# Reading a nanobody interface on TVNIR_1335

Target, the UPF0235 protein TVNIR_1335 from Thioalkalivibrio: MTAAPLPRLLQVRVKPGARVSELRPGDDGTWIARVKAPPVDGRANDELVALIARQFGVARRQIRIRRGASGRSKWVEVAD

Starting binder, a nanobody (VHH): QVQLQESGGGLVQAGGSLRLSCAASGNTLWVNLMGWYRQAPGKEREFVAGIAPGETTYADSVKGRFTISRDNAKNTVYLQMNSLKPEDTAVYYCAAFRALTLRTYWGQGTQVTVSS

Predicted starting complex, target first:
Amino acid sequence: MTAAPLPRLLQVRVKPGARVSELRPGDDGTWIARVKAPPVDGRANDELVALIARQFGVARRQIRIRRGASGRSKWVEVAD
Amino acid sequence: QVQLQESGGGLVQAGGSLRLSCAASGNTLWVNLMGWYRQAPGKEREFVAGIAPGETTYADSVKGRFTISRDNAKNTVYLQMNSLKPEDTAVYYCAAFRALTLRTYWGQGTQVTVSS
Repeated sequence: MTAAPLPRLLQVRVKPGARVSELRPGDDGTWIARVKAPPVDGRANDELVALIARQFGVARRQIRIRRGASGRSKWVEVAD
Repeated sequence: QVQLQESGGGLVQAGGSLRLSCAASGNTLWVNLMGWYRQAPGKEREFVAGIAPGETTYADSVKGRFTISRDNAKNTVYLQMNSLKPEDTAVYYCAAFRALTLRTYWGQGTQVTVSS
């Protein structure tokens, strides 16, 4: 049994350039994030962080984005 | 609701190999994302490798040396660790993450010790 804060992990597919900013569950156990920002200069990541923070009621500082090995999705860590 | 049992740890010489296993049991519905973390004495638990349907990821420090895989029929995840270094010495923890939530399950850990 561990008592230390432990990271939690989500898998998110990001669709940039959308008309809306929303986070919805996919049917394969991933989240699907539609973001208005283009996929450059970090703005899409900033928008994704905001969506995750709102969805789970966590602070933005708790969220770190890692890319997947294939580049198809982002792996999002949520710290305690 | 989900129980994780790690095995395969031990003492190994630098340059050697070990294969860790993590068997999951209990309510494993929608436990699609599993992975390995490690914790060395006095350090925070750090990500090592993760596996999801059709995708894997690795911490930079282990990429090219470690391989994560999953046997869905046995509901078991493996970590093949090659070219081990003393810096890999840690307790290795299996983790399972229930899809679409922040619910996480952890094993008790297995010690890996890599001697020079």

The site spans target strand residues R8 to Q11, T30, W31 and S73 to W75, along with the neighbouring loop from G68 to G71. Residues are numbered sequentially along each chain, with no antibody scheme. Every structure and outcome here comes from computation, not experiment.

Each trial alters the reference, the best design so far. Substitutions always refer to the binder and carry forward only if the variant is predicted to bind better.

## CDR2 and its neighbours

Problem 1. Binder T56 shares a backbone hydrogen bond with target A69. Is binding predicted to be better with T56I?

Solution. No, worse. The model cannot place the variant reliably. Isoleucine keeps the backbone groups, so losing the hydroxyl or adding bulk may be what unsettles the loop.

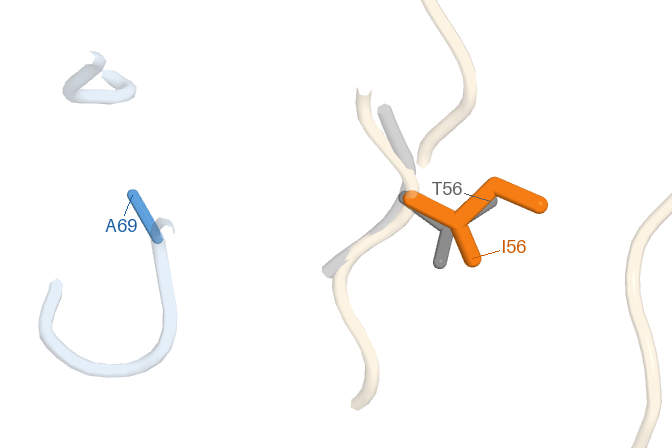
T56I beside target A69, with the old side chain gray, the new one orange and target residues blue. The close-ups each come from a single predicted structure, whose polar contacts are dashed; the description keeps to bonds found in a majority of the models.

Problem 2. Binder G50 grazes target W75, while binder L100 packs against target P25, G29, T30 and W31. Characterise the predicted outcome of G50D with L100M.

Solution. Impaired binding, with no dependable pose. Aspartate may crowd the tryptophan, or methionine may fit less snugly than leucine; the trial cannot separate the two.

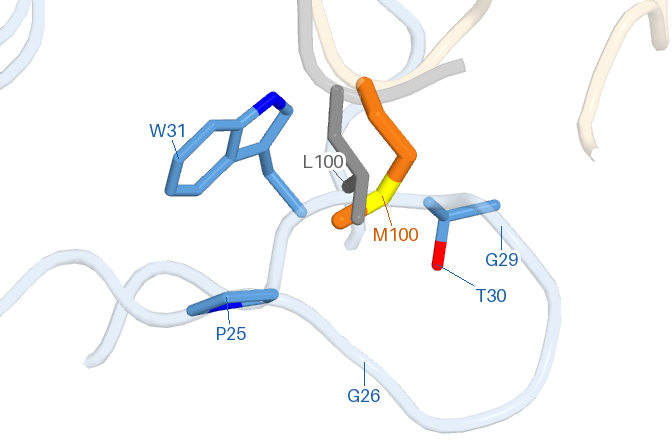
L100M among target P25, G26, G29, T30 and W31.

Problem 3. Binder Y58 only brushes target R66, and binder T104 brushes target P7 and R8. Is Y58R with T104G expected to be favourable?

Solution. Neither favourable nor harmful. Neither new residue holds a steady contact. Elsewhere, binder Y37 gains contacts with target L6 and P7, while binder G54 loses its hydrogen bond to target R72. The replaced side chains probably contribute little in this pose.

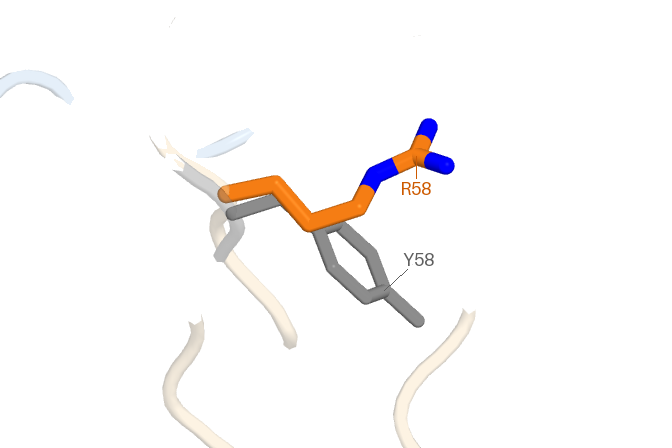
Y58R, with no target residue near enough to draw.

Problem 4. Binder I51 lies at the edge of contact with target W75. Does I51F impair predicted binding?

Solution. Yes, and the pose becomes uncertain. The contacts offer no explanation, though the larger ring could disturb packing at the base of CDR2.

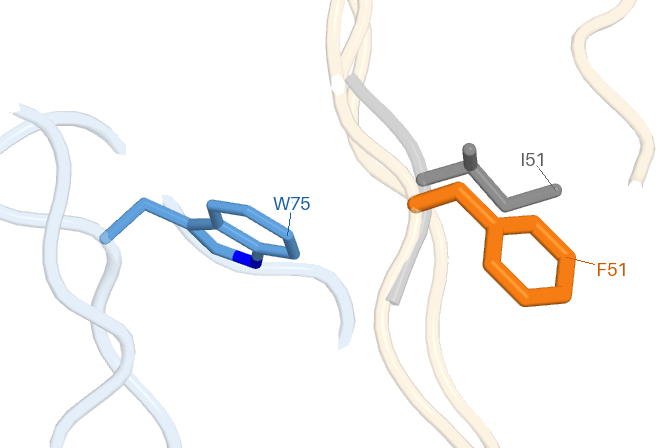
I51F near target W75.

## Across the three binding loops

Problem 5. Binder W30 in CDR1 rests on target G29, and binder F97 in CDR3 on target R8 and L9. Characterise the predicted effect of W30S with F97A.

Solution. Strongly favourable, and this variant becomes the reference. S30 makes no lasting contact, while A97 still touches target L9. Binder Y37 now packs on L9 too and hydrogen-bonds to target W75. Removing bulk may let the binder settle differently against the strands, but neither substitution can be credited alone.

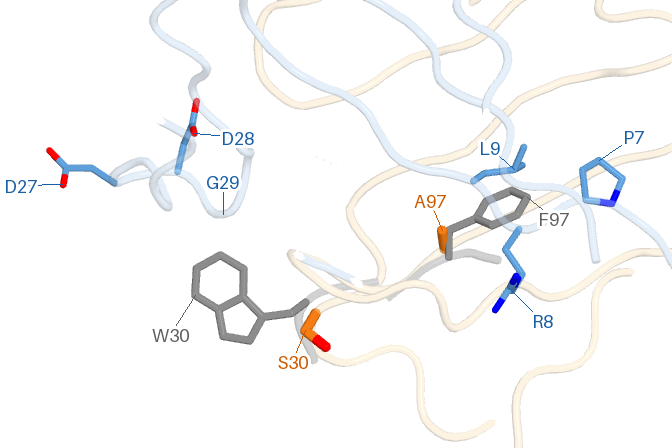
F97A and W30S with target P7 to L9 and D27 to G29.

Problem 6. In CDR3, A99 packs on target G29, and L102 on target R8, L10, F56 and V78. Is binding predicted to be better with A99P and L102I?

Solution. No, worse. P99 adds a backbone hydrogen bond to target W31, but I102 no longer reaches V78, and binder A97 leaves target L9. A stiffer loop or a differently branched side chain could be responsible.

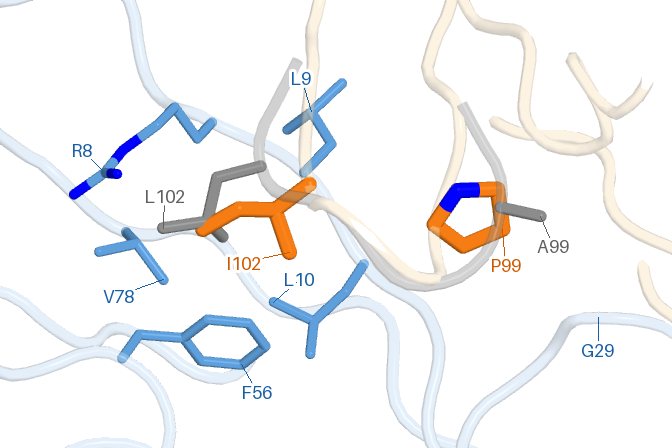
L102I and A99P with target R8 to L10, G29, F56 and V78.

Problem 7. Binder T57 in CDR2 packs on target G68. Characterise the predicted outcome of T57F.

Solution. Improved binding, so F57 joins the reference. The ring lies against target R67, G68, S73, K74 and W75, and binder E55 gains hydrogen bonds to the backbone of target A69 and S70. Phenylalanine probably covers a surface that threonine is too small to fill.

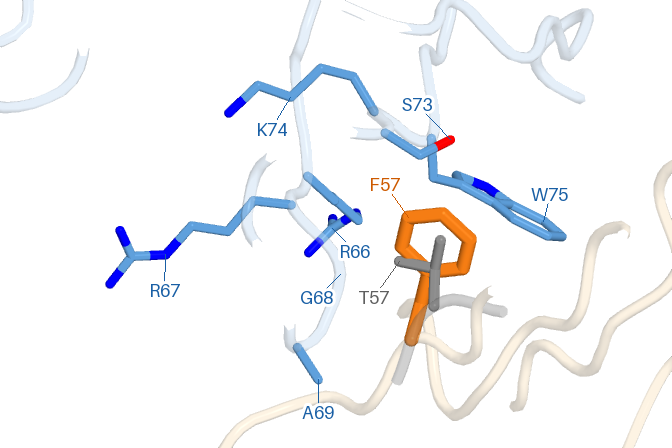
T57F against target R66 to A69 and S73 to W75.

## The target strand around L9 and L10

Problem 8. Binder A97 packs on target L9. Is A97V expected to be a favourable change?

Solution. No, strongly unfavourable. Valine still touches L9, but binder L100 loses contact with target T30 and its hydrogen bond to target W31, and binder T104 leaves target R8. The spot appears tight enough that a branched side chain displaces CDR3.

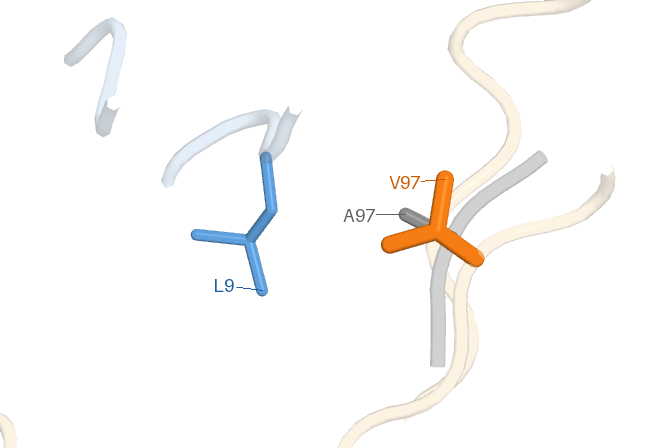
A97V beside target L9.

Problem 9. Binder L33 in CDR1 contacts target L9, L10, Q11 and W75, while binder L102 contacts target R8, L10 and F56. Does L33F with L102P impair predicted binding?

Solution. Yes, severely, and no reliable pose emerges. Phenylalanine may not fit the space leucine fills, and proline may distort CDR3. Either could account for the result.

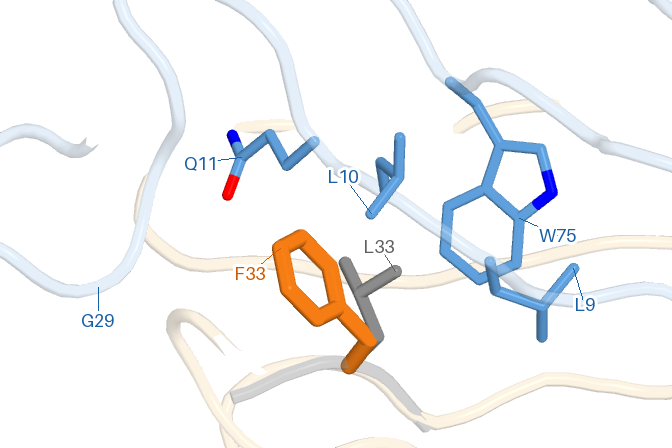
L33F with target L9 to Q11, G29 and W75.

Problem 10. Binder L102 sits against target R8, L10 and F56. Characterise the predicted effect of L102D.

Solution. Unfavourable: binding suffers. Aspartate merely brushes R8 and gives up L10 and F56. The patch seems to need nonpolar packing, for which a negative charge near the arginine does not compensate.

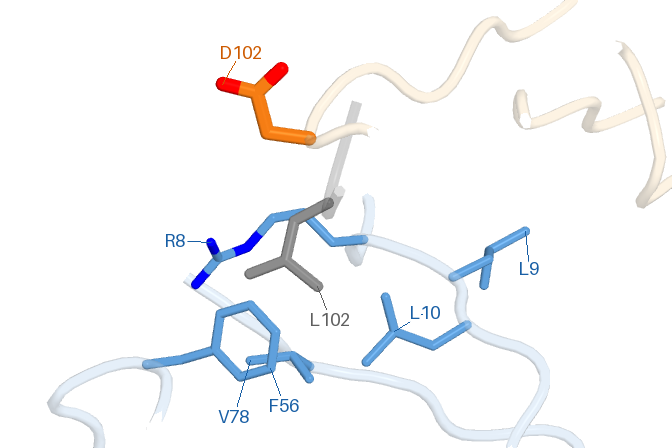
L102D with target R8 to L10, F56 and V78.

Problem 11. Binder L33 and L102 both touch target L10, with L33 also reaching target W75 and L102 target F56. Is binding predicted to be better with L33V and L102K?

Solution. No, far worse, with no trustworthy pose. Valine shortens one hydrophobic contact, and lysine brings positive charge near target R8. Both are plausible causes.

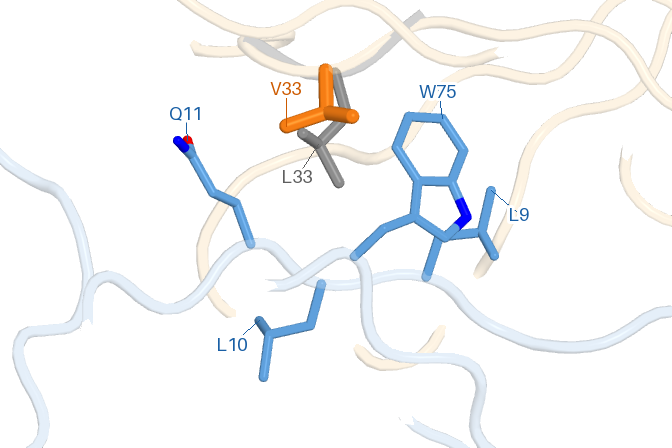
L33V laid onto the reference pose, with target L9 to Q11 and W75.

## Around target W75 and the rim

Problem 12. Binder G50 barely reaches target W75. Characterise the predicted outcome of G50Y.

Solution. Greatly impaired binding. Tyrosine does pack on W75, but binder A52, T56 and F57 lose contacts with target Q11, A69 and S73, respectively. The ring probably wedges CDR2 out of place. Together with the G50D trial, this suggests little room for a side chain here.

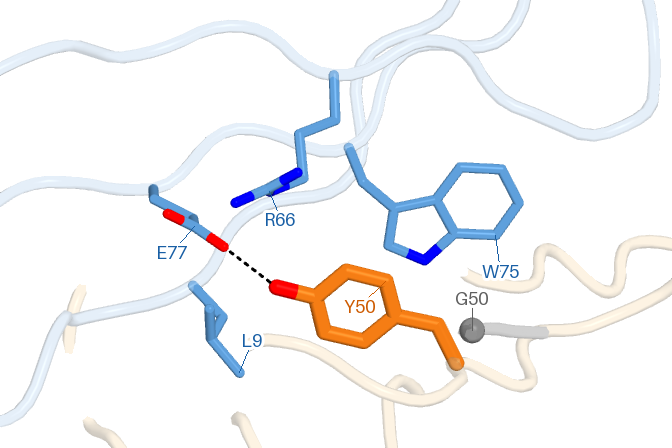
G50Y among target L9, R66, W75 and E77.

Problem 13. Binder P53 in CDR2 lightly touches target Q11. Is P53R expected to be favourable?

Solution. It is neutral, so P53 stays. Arginine packs on target D28 and T30 and forms a salt bridge with D28. The cost of drawing these charges out of water may cancel their attraction.

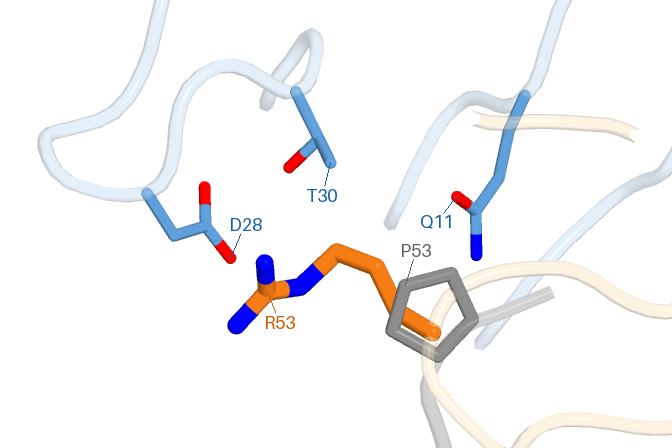
P53R with target Q11, D28 and T30.

Problem 14. Binder A95, at the start of CDR3, skims target L9. Does A95T impair predicted binding?

Solution. No; binding is left intact, and the reference is unchanged. Threonine packs on L9, apparently fitting without adding much.

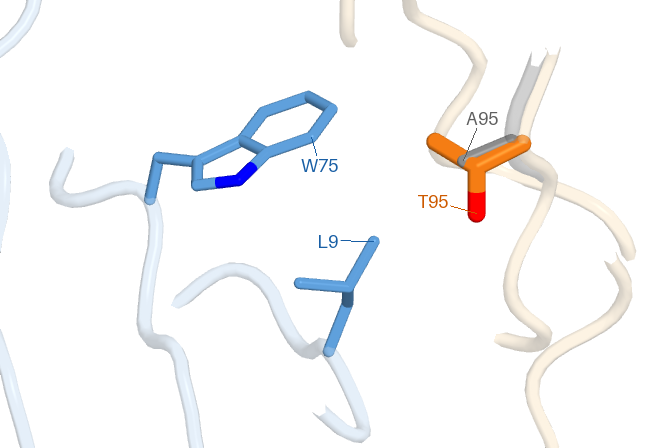
A95T near target L9 and W75.

Problem 15. Binder G35 makes faint contact with target W75, as does binder T101 with target L9, L10 and W31. Characterise the predicted effect of G35M with T101I.

Solution. Strongly unfavourable, and the model finds no convincing pose. Methionine may crowd W75, though a contribution from T101I cannot be excluded.

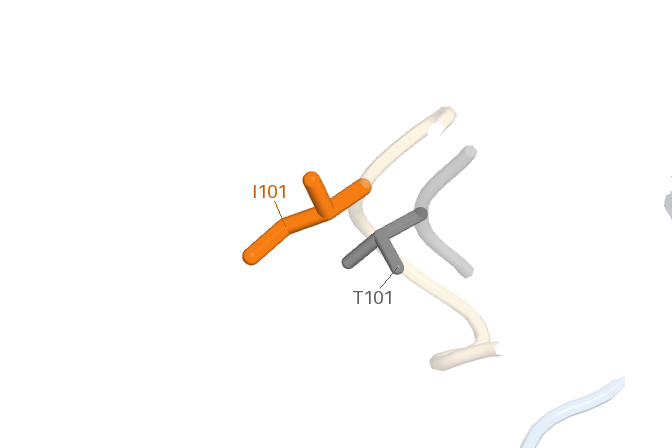
T101I, with no target residue close enough to show.

## Loop contacts on both sides of the site

Problem 16. Binder E55 packs on target G68 and S73 and hydrogen-bonds to target A69 and S70. Is binding predicted to be better with E55S?

Solution. No, about the same. Serine hydrogen-bonds to S73 instead. Binder T56 and L100 lose their backbone hydrogen bonds, while binder P53 and L102 gain packing on target T30 and V78, respectively. These polar contacts appear exchangeable.

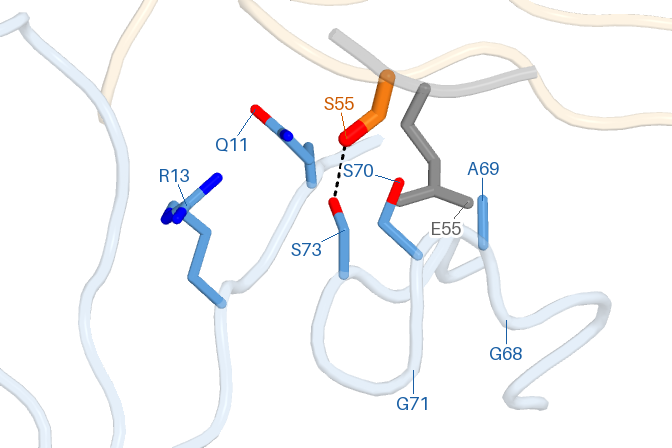
E55S with target Q11, R13, G68 to G71 and S73.

Problem 17. Binder L33 packs on target L9, L10, Q11 and W75, whereas binder R98 has no stable partner. Characterise the predicted outcome of L33I with R98D.

Solution. Impaired binding. I33 loses L9, D98 also finds no partner, and binder L100 slips from target P25 and G29. Altered branching may matter, or the charge reversal may reshape CDR3.

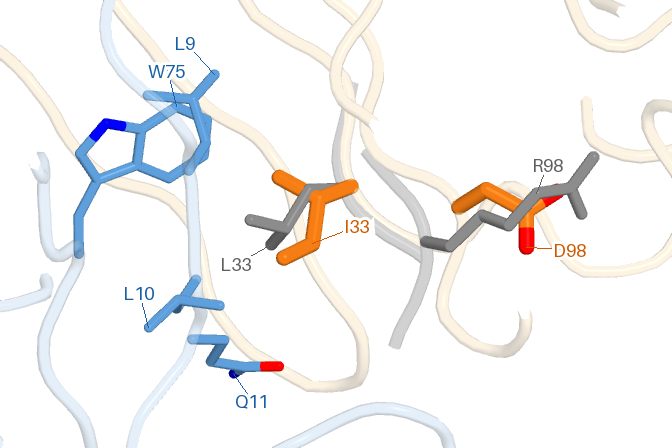
L33I and R98D with target L9 to Q11 and W75.

Problem 18. Binder A97 touches target L9, and binder L102 touches target R8, L10 and F56. Is A97F with L102E expected to be favourable?

Solution. No, strongly unfavourable. F97 keeps L9, but binder Y37 loses it, and E102 only grazes target R8 and W31. Both substitutions are suspect, since added bulk at 97 and an acid at 102 each fare poorly in isolation.

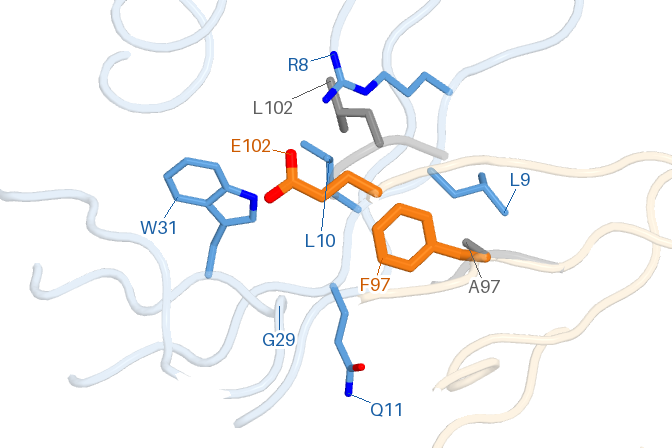
L102E and A97F with target R8 to Q11, G29 and W31, the reference binder laid onto the new pose.

## What the target wants

The best design overall carries W30S, F97A and T57F. It is predicted to bind far better than the start, with a confidently modelled interface.

Final sequence: QVQLQESGGGLVQAGGSLRLSCAASGNTLSVNLMGWYRQAPGKEREFVAGIAPGETFYADSVKGRFTISRDNAKNTVYLQMNSLKPEDTAVYYCAAARALTLRTYWGQGTQVTVSS

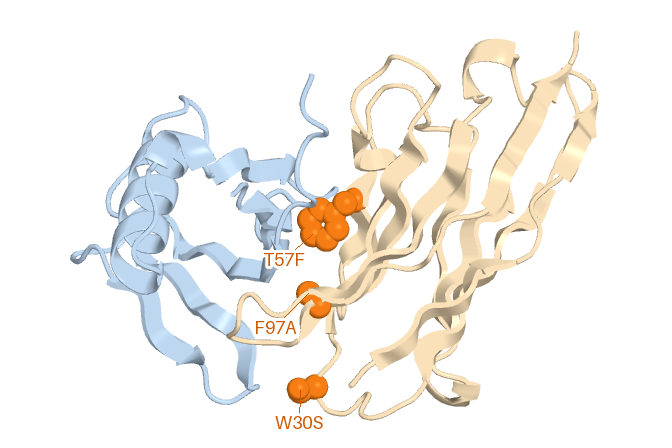
The final complex, target pale blue and binder pale orange, with side chains that differ from the start as orange spheres.

The predictions favour closely fitted nonpolar packing. They support an aromatic ring at binder position 57, against target R67, G68 and S73 to W75, and leucine at 102, against target L10 and F56. Leucines at 33 and 100 also look worth keeping, although they change only in paired substitutions. Framework Y37, never varied, links target L9, W75 and E77.

Small residues are favoured where space seems tight: alanine at binder position 97, glycine at 50 and possibly glycine at 35. Serine at 30 belongs to the best design, but its own contribution is unknown. Binder T56 and I51 are preferred over the replacements tried, while positions 53, 55 and 95 tolerate change without predicted gain.

The predictions argue against charge at binder position 102, bulk at 50 or 97, and any added contact that displaces its neighbours.